A protein surface crowded with charged side chains is well solvated, and a binder must pay for the water it displaces. The target here, an IstB-like ATP-binding domain-containing protein from Bacillota, posed this problem at a largely helical site where basic, acidic and nonpolar residues lay close together. All structures and binding effects were predicted, not measured, and may be mistaken.

Target sequence: MSNALGVHACRSRKRVKYIRLPELLMDLETARIQGTYRKMMKQLGKLDLLIIDEFLLSSVNETEVNSILEIMELRCNKKSTILCSQWTPEGWYQKLGGGPIADAILDRIINSSYKILLEGTSMREEYSKLK

Starting antibody Fv: VH: QVQLVQSGAEVKKPGSSVKVSCKASGGDFTDYFIHWVRQAPGQGLEWIGRIDPEDGETNYNQKFKGRATITADKSTSTAYMELSSLRSEDTAVYYCARSTKRVLRGFDYWGQGTLVTVSS VL: QIQLTQSPSSLSASVGDRVTITCSASSSVLALYWYQQKPGKAPKAWIYYTSKLESGVPSRFSGSGSGTDYTLTISSLQPEDFATYYCQQFYFLPLTFGGGTKVEIK

Predicted structure:
Amino acid sequence: MSNALGVHACRSRKRVKYIRLPELLMDLETARIQGTYRKMMKQLGKLDLLIIDEFLLSSVNETEVNSILEIMELRCNKKSTILCSQWTPEGWYQKLGGGPIADAILDRIINSSYKILLEGTSMREEYSKLK
Amino acid sequence: QVQLVQSGAEVKKPGSSVKVSCKASGGDFTDYFIHWVRQAPGQGLEWIGRIDPEDGETNYNQKFKGRATITADKSTSTAYMELSSLRSEDTAVYYCARSTKRVLRGFDYWGQGTLVTVSS
Amino acid sequence: QIQLTQSPSSLSASVGDRVTITCSASSSVLALYWYQQKPGKAPKAWIYYTSKLESGVPSRFSGSGSGTDYTLTISSLQPEDFATYYCQQFYFLPLTFGGGTKVEIK
């Protein structure tokens, strides 16, 4: 599903990126080490569509949580973002470590232009029936 | 489809400069870093530096800082590496290589190499 | 900067032998990359992100490791595997390569 949406956007000349959350977090860590973090954030903010797969399937550390918040704030109500996960938003709270930062992330996702695709759920089944 | 084509071999005298070109085709030139790597005869690989063609930002191996200058021309999809104050130990094959701006893939394509010979 | 020490620097082995090349980093890196180079040719991307084979690389090749210690293994050496193999780290600047391992067929 997420890959099909990425292909469609490419055909309309939009800047689209598909990335798994673990890989995104690895790229951000390397960018911090190499001094290119701000440039990478700017590039993530320019994408017309960002598809983050495996969203919060595993727990994340405090630095990673802050980067996720930064990405969500950067794109919130400006650009389209698709989050693909097997977990519901309730499960994401735990993976984010809870507390005010987790609340801030979830508030942006729930109350803005983000789309959530859940694999192996009734939502995924409903999506397949449409196409 | 992706191809990096470098300029031809050069023979230079000590103290002079050389400028090697690397023309990229088959992809969006500004989506990738262009790196320069050299290999002295019978020796290993040594990273010189890289450029982001989108904004011209460079990073250099400190060993070459002050002597190496890496540039890119978006309009021709060509990167350049200039090495000044040449010495005999700069005799090497100079490669360009590209990487995505992600750590995952490393150097996926290499140019054919340019032999630079520094002799009196 | 991160120093990568490859071992051995060269080896001779027979067709069909299992060959293992090691690469040791002076401090922990995220992952390791391997390149194959034949005489007179540019290096080729071979294994990326420690264990993932580039397109067209035979399945007899594998990569493993974490932290500071990484390996490239050829399960059954073939005549076309005759080359020099370089490891590389892509985590810290300056980017660095191992010294290379020359694989010769007896």

HC and LC mark the antibody's heavy and light chains, each numbered sequentially. At the start, acidic HC residues paired with target Arg15 and Lys39, while the third LC loop lay against target Glu29, Thr30, Ile33 and Gln34. Each design was made from, and compared with, the best design so far.

LC F92S/L93N ranked far worse than the start. LC Phe92 had rested on target Ile33, and LC Leu93 on target Gln34. Small polar replacements probably could not cover this surface, although the model found no reliable placement for the design. Neither mutation was kept.

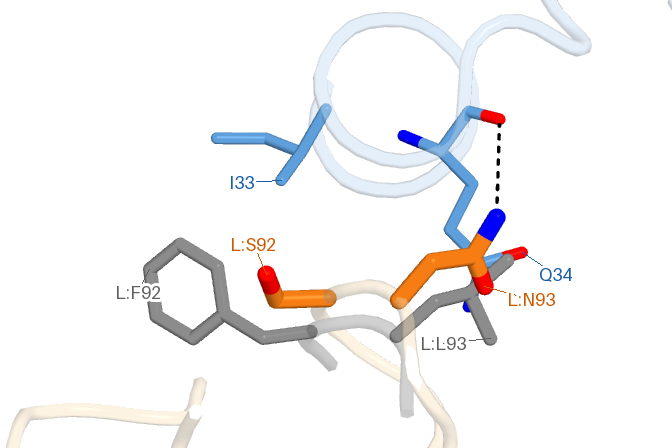
LC F92S/L93N near target Ile33 and Gln34, with old side chains gray, new ones orange and target residues blue. Dashes in these pictures mark polar contacts in a single prediction; some don't hold up in repeat predictions, and the text doesn't count them.

LC A31S/F90Y was predicted to strengthen binding and became the best design so far. LC Ser31 grazed target Met26, where alanine had made no lasting contact, and LC Tyr90 preserved a backbone hydrogen bond to target Gln34. Elsewhere, HC Asp28 gained a salt bridge to target Arg15, and HC Asp31 and Arg102 gained hydrogen bonds to target Gln43, although that arginine lost its salt bridge to target Asp27. The benefit may have been indirect and could not be assigned to either mutation.

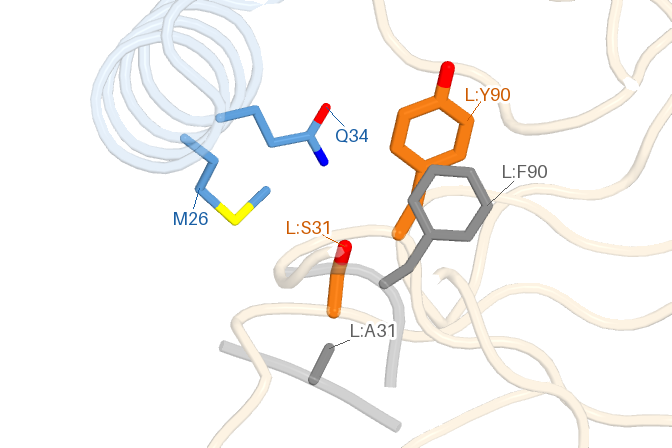
LC A31S/F90Y with target Met26 and Gln34.

HC T30V left the ranking about level and was not retained. Threonine and valine both merely brushed target Gln43, suggesting that the hydroxyl contributed little.

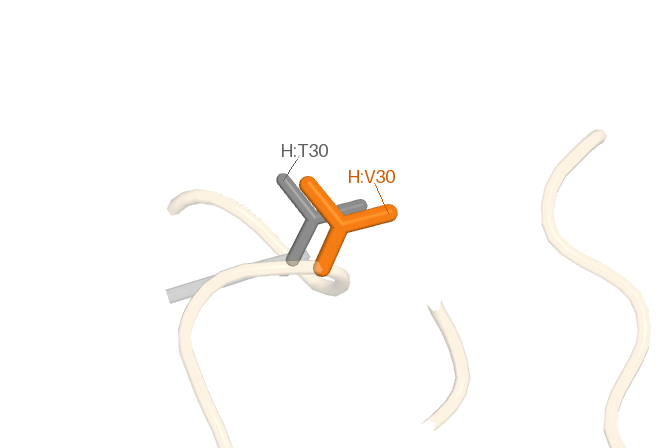
HC T30V, with no target residue near enough to draw.

HC D52Y with LC Y49T was strongly disfavored by the calculation. HC Asp52 had formed a salt bridge with target Lys39, while LC Tyr49 had lain against target Glu23 and Asp27, hydrogen bonding to the latter. No dependable complex emerged, and losing either the charge or the ring's reach could have been responsible.

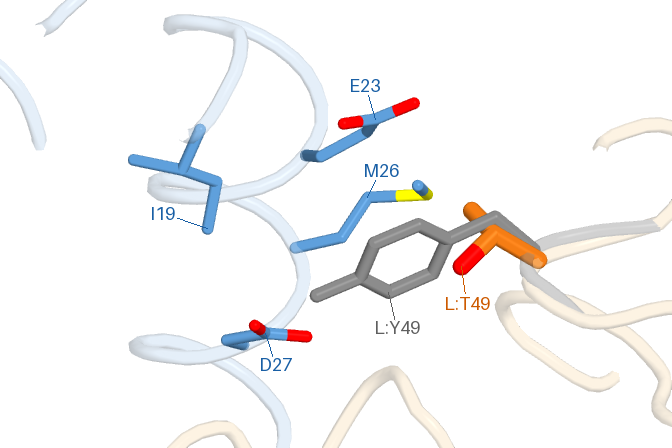
LC Y49T overlaid on the earlier pose, near target Ile19, Glu23, Met26 and Asp27.

HC R50K/R102S came out about even and was set aside. HC Lys50 lost the arginine's hydrogen bond to target Gln34. HC Arg102 had packed against the target, but near the like charges of target Arg15 and Lys17; in a shifted pose, serine instead hydrogen bonded to target Asp27. Relief of repulsion may have offset the losses, which included salt bridges to target Arg15 and Lys46.

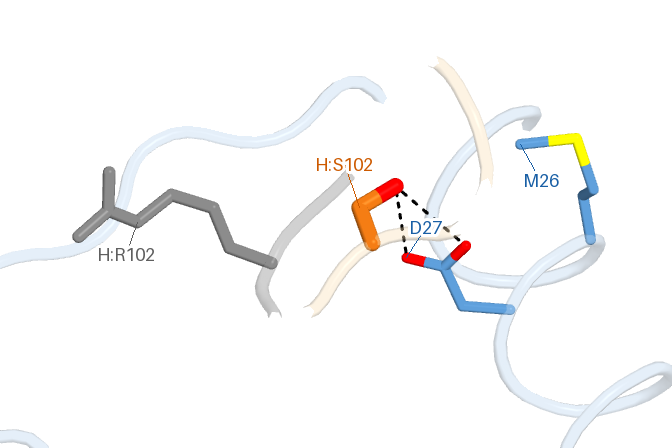
HC R102S near target Met26 and Asp27, with the old binder overlaid on the new pose.

LC Y91D/L95N was much less likely to bind, by the model. LC Tyr91 had covered target Glu29, Thr30 and Ile33 and hydrogen bonded to the glutamate, whereas LC Leu95 had only skimmed target Gln34. The new pose was uncertain, but exchanging a broad ring for a negative charge beside an acid seemed the likelier cause.

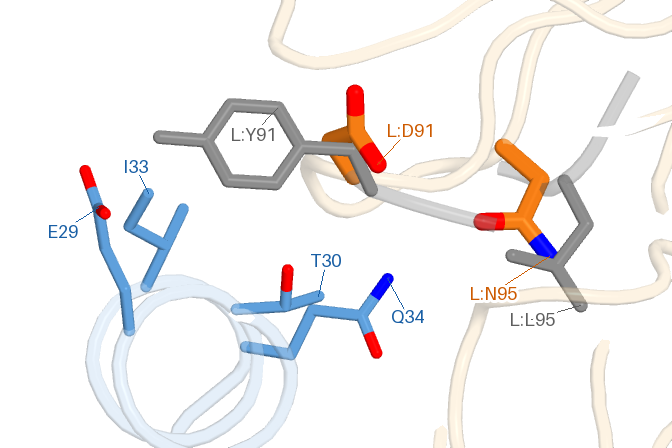
LC Y91D/L95N with target Glu29, Thr30, Ile33 and Gln34.

HC D31G/F33L came out behind in the prediction. HC Asp31 had paired with target Arg15 and Lys46 and hydrogen bonded to target Gln43; HC Phe33 had leaned on target Thr36 and Lys39. Neither replacement held a contact, and a new salt bridge from HC Glu54 to target Lys46 apparently did not compensate.

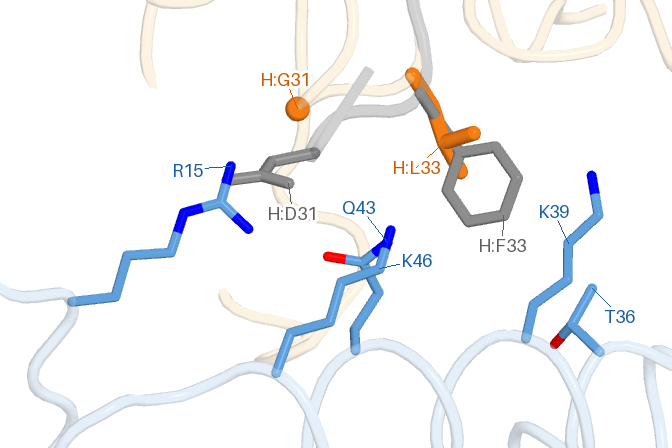
HC D31G/F33L with target Arg15, Thr36, Lys39, Gln43 and Lys46.

LC F92L/L93F was predicted to weaken binding greatly. LC Leu92 scarcely reached target Ile33, on which the ring had rested. LC Phe93 still met target Gln34, but HC Arg50 lost its hydrogen bond to that residue. Both positions stayed nonpolar, so shape probably mattered as well as hydrophobicity.

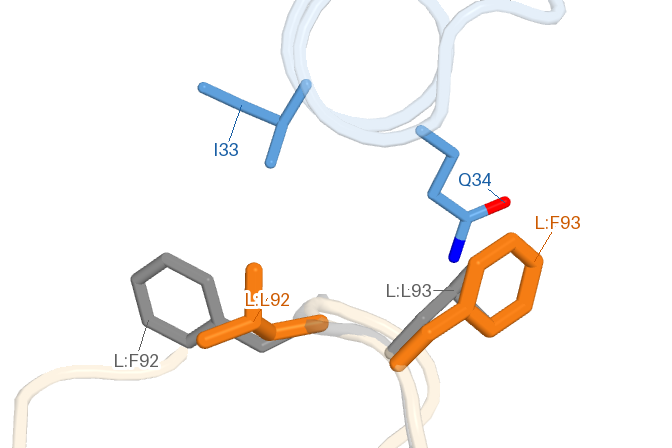
LC F92L/L93F beside target Ile33 and Gln34.

HC R50T with LC L93T ranked far worse and could not be placed with confidence. Both original side chains had engaged target Gln34, the arginine by hydrogen bonding and the leucine by packing. Threonine may have been too short for either role, although the effects were not separated.

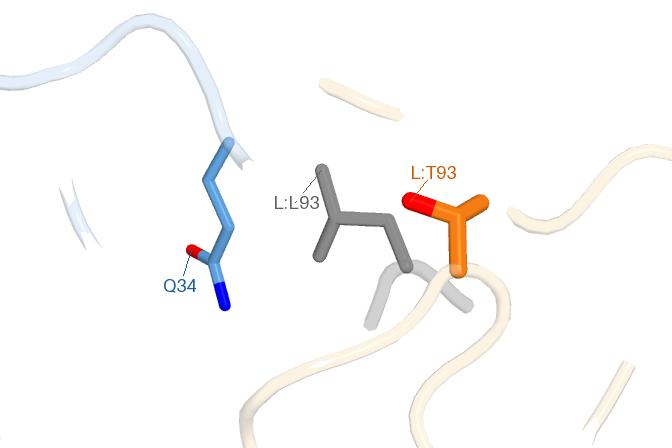
LC L93T overlaid on the earlier pose, beside target Gln34.

HC D28T made little difference to the prediction and was not adopted. The salt bridge to target Arg15 dwindled to a glancing contact. Such an ion pair may barely repay the cost of desolvating its partners.

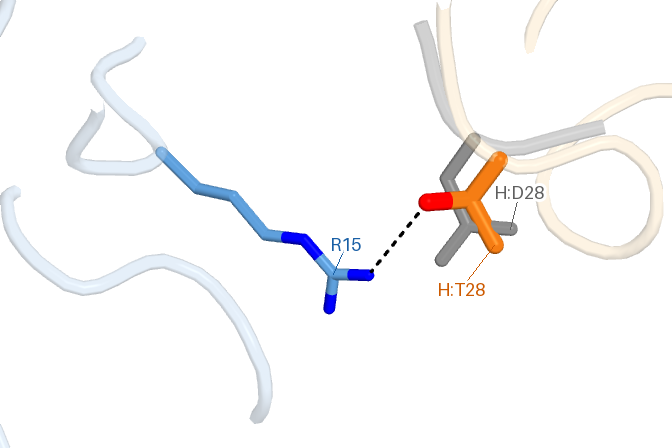
HC D28T beside target Arg15.

HC T30H/V103D fell far behind in the prediction, with no trustworthy pose. HC Thr30 had been peripheral and had tolerated valine, whereas HC Val103 had sat against target Ile19. A carboxylate on that nonpolar patch was the more plausible liability, though histidine's bulk could also have contributed.

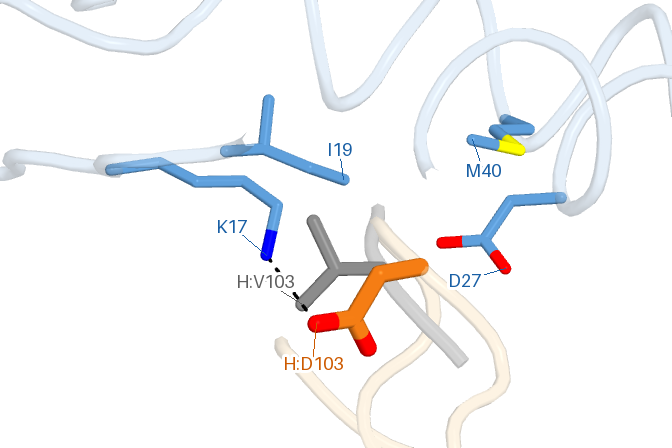
HC V103D among target Lys17, Ile19, Asp27 and Met40.

HC T100D was favored by the calculation and joined LC A31S/F90Y in the best design so far. Threonine had lacked a stable partner, but aspartate formed a salt bridge with target Lys17. This pairing probably outweighed the loss of the bridge between HC Asp31 and target Lys46. Hydrogen bonding to target Gln43 also passed from HC Asp31 and Arg102 to HC Glu54.

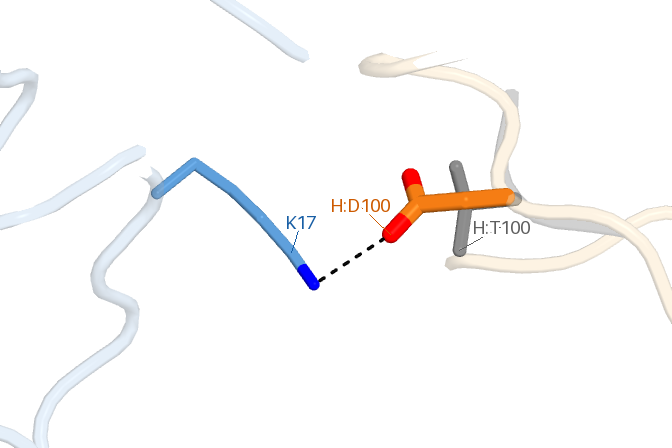
HC T100D beside target Lys17.

LC L30F/F92Y ranked about the same and was not carried forward. LC Phe30 traded leucine's packing on target Glu29 for a slight touch of target Met26, against which LC Ser31 and Tyr49 now settled. LC Tyr92 covered target Ile33 as phenylalanine had, suggesting that either ring suited this position.

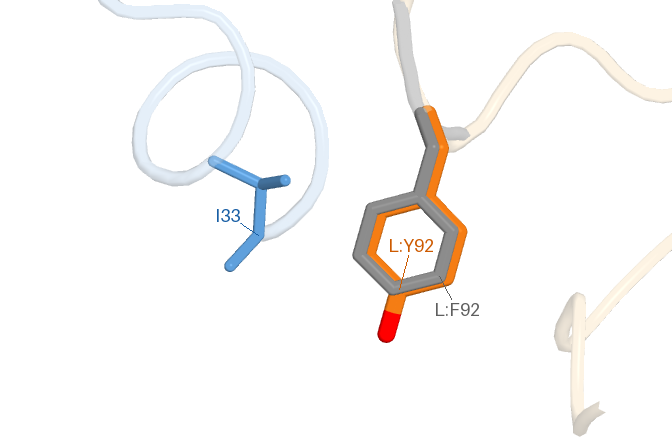
LC F92Y beside target Ile33.

HC D55Q/L104Y was predicted to weaken binding sharply. Neutral HC Gln55 gave up the salt bridge to target Lys39. HC Tyr104 kept leucine's backbone hydrogen bond to target Asp27 and its packing on target Asp27 and Thr30, and also reached target Ala31. However, HC Glu54 lost its pairing with target Lys42, and LC Tyr91 its packing on target Glu29. The missing charge, the added bulk or both may have disturbed the fit.

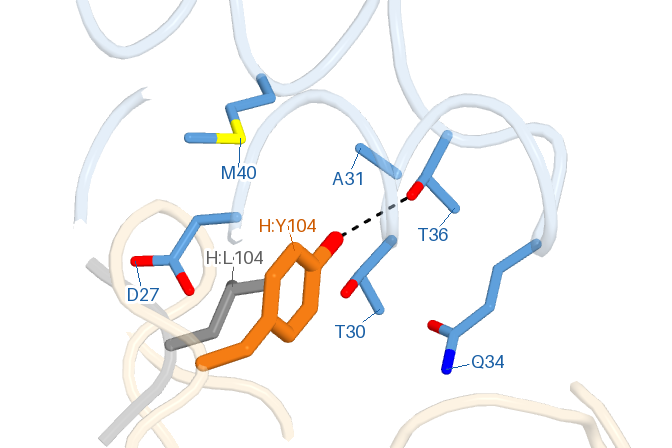
HC L104Y with nearby target residues, including Asp27, Thr30 and Ala31.

HC D100T/L104F was much less likely to bind, by the model. Restoring threonine removed the salt bridge to target Lys17. HC Phe104 only grazed target Asp27, losing leucine's packing and backbone hydrogen bond. The decline exceeded the earlier gain from HC T100D, suggesting that the ring carried a cost of its own.

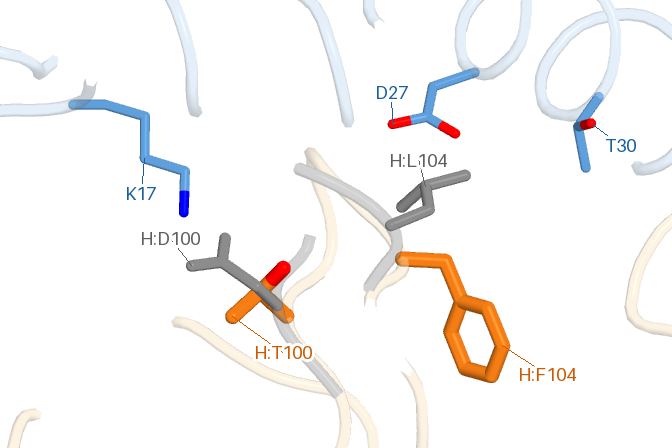
HC D100T/L104F with target Lys17, Asp27 and Thr30.

The best design overall combined LC A31S/F90Y with HC T100D. It ranked far better than the start, and its interface was predicted with confidence.

Final sequence: VH: QVQLVQSGAEVKKPGSSVKVSCKASGGDFTDYFIHWVRQAPGQGLEWIGRIDPEDGETNYNQKFKGRATITADKSTSTAYMELSSLRSEDTAVYYCARSDKRVLRGFDYWGQGTLVTVSS VL: QIQLTQSPSSLSASVGDRVTITCSASSSVLSLYWYQQKPGKAPKAWIYYTSKLESGVPSRFSGSGSGTDYTLTISSLQPEDFATYYCQQYYFLPLTFGGGTKVEIK

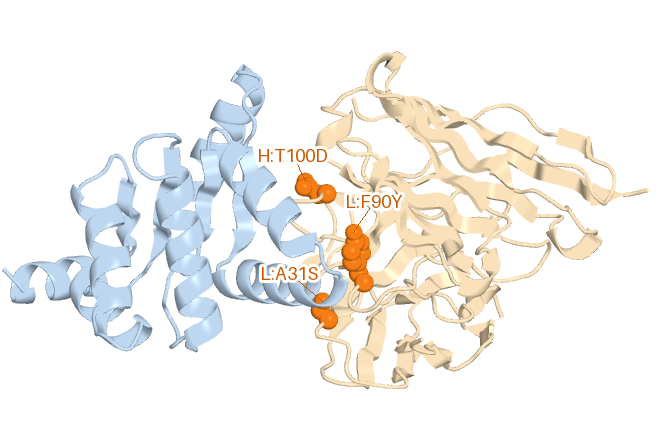
The final complex, with the target pale blue, the binder pale orange and side chains changed from the start as orange spheres.

For this target, the predictions favored acidic HC side chains facing the basic residues: HC Asp100 at target Lys17, HC Asp31 at target Arg15, HC Glu54 at target Lys42, and HC Asp52, Asp55 and Glu57 around target Lys39. Of these, only HC Asp100 was tested alone. They also favored aliphatic HC Val103 and Leu104 against target Ile19 and Thr30, the LC Ser31 and Tyr90 pair, and aromatic rings at LC positions 49, 91 and 92 along the target helix from Glu23 to Ile33. Target Gln34 appeared best served by LC Leu93 and a long hydrogen bond donor at HC position 50.

HC positions 28 and 30 tolerated modest substitutions. The disfavored designs, all carrying paired mutations, suggested what to avoid: shrinking the LC packing residues or exchanging their shapes, removing acids near target Lys39, placing a carboxylate against target Ile19 or Glu29, and putting a ring at HC position 104.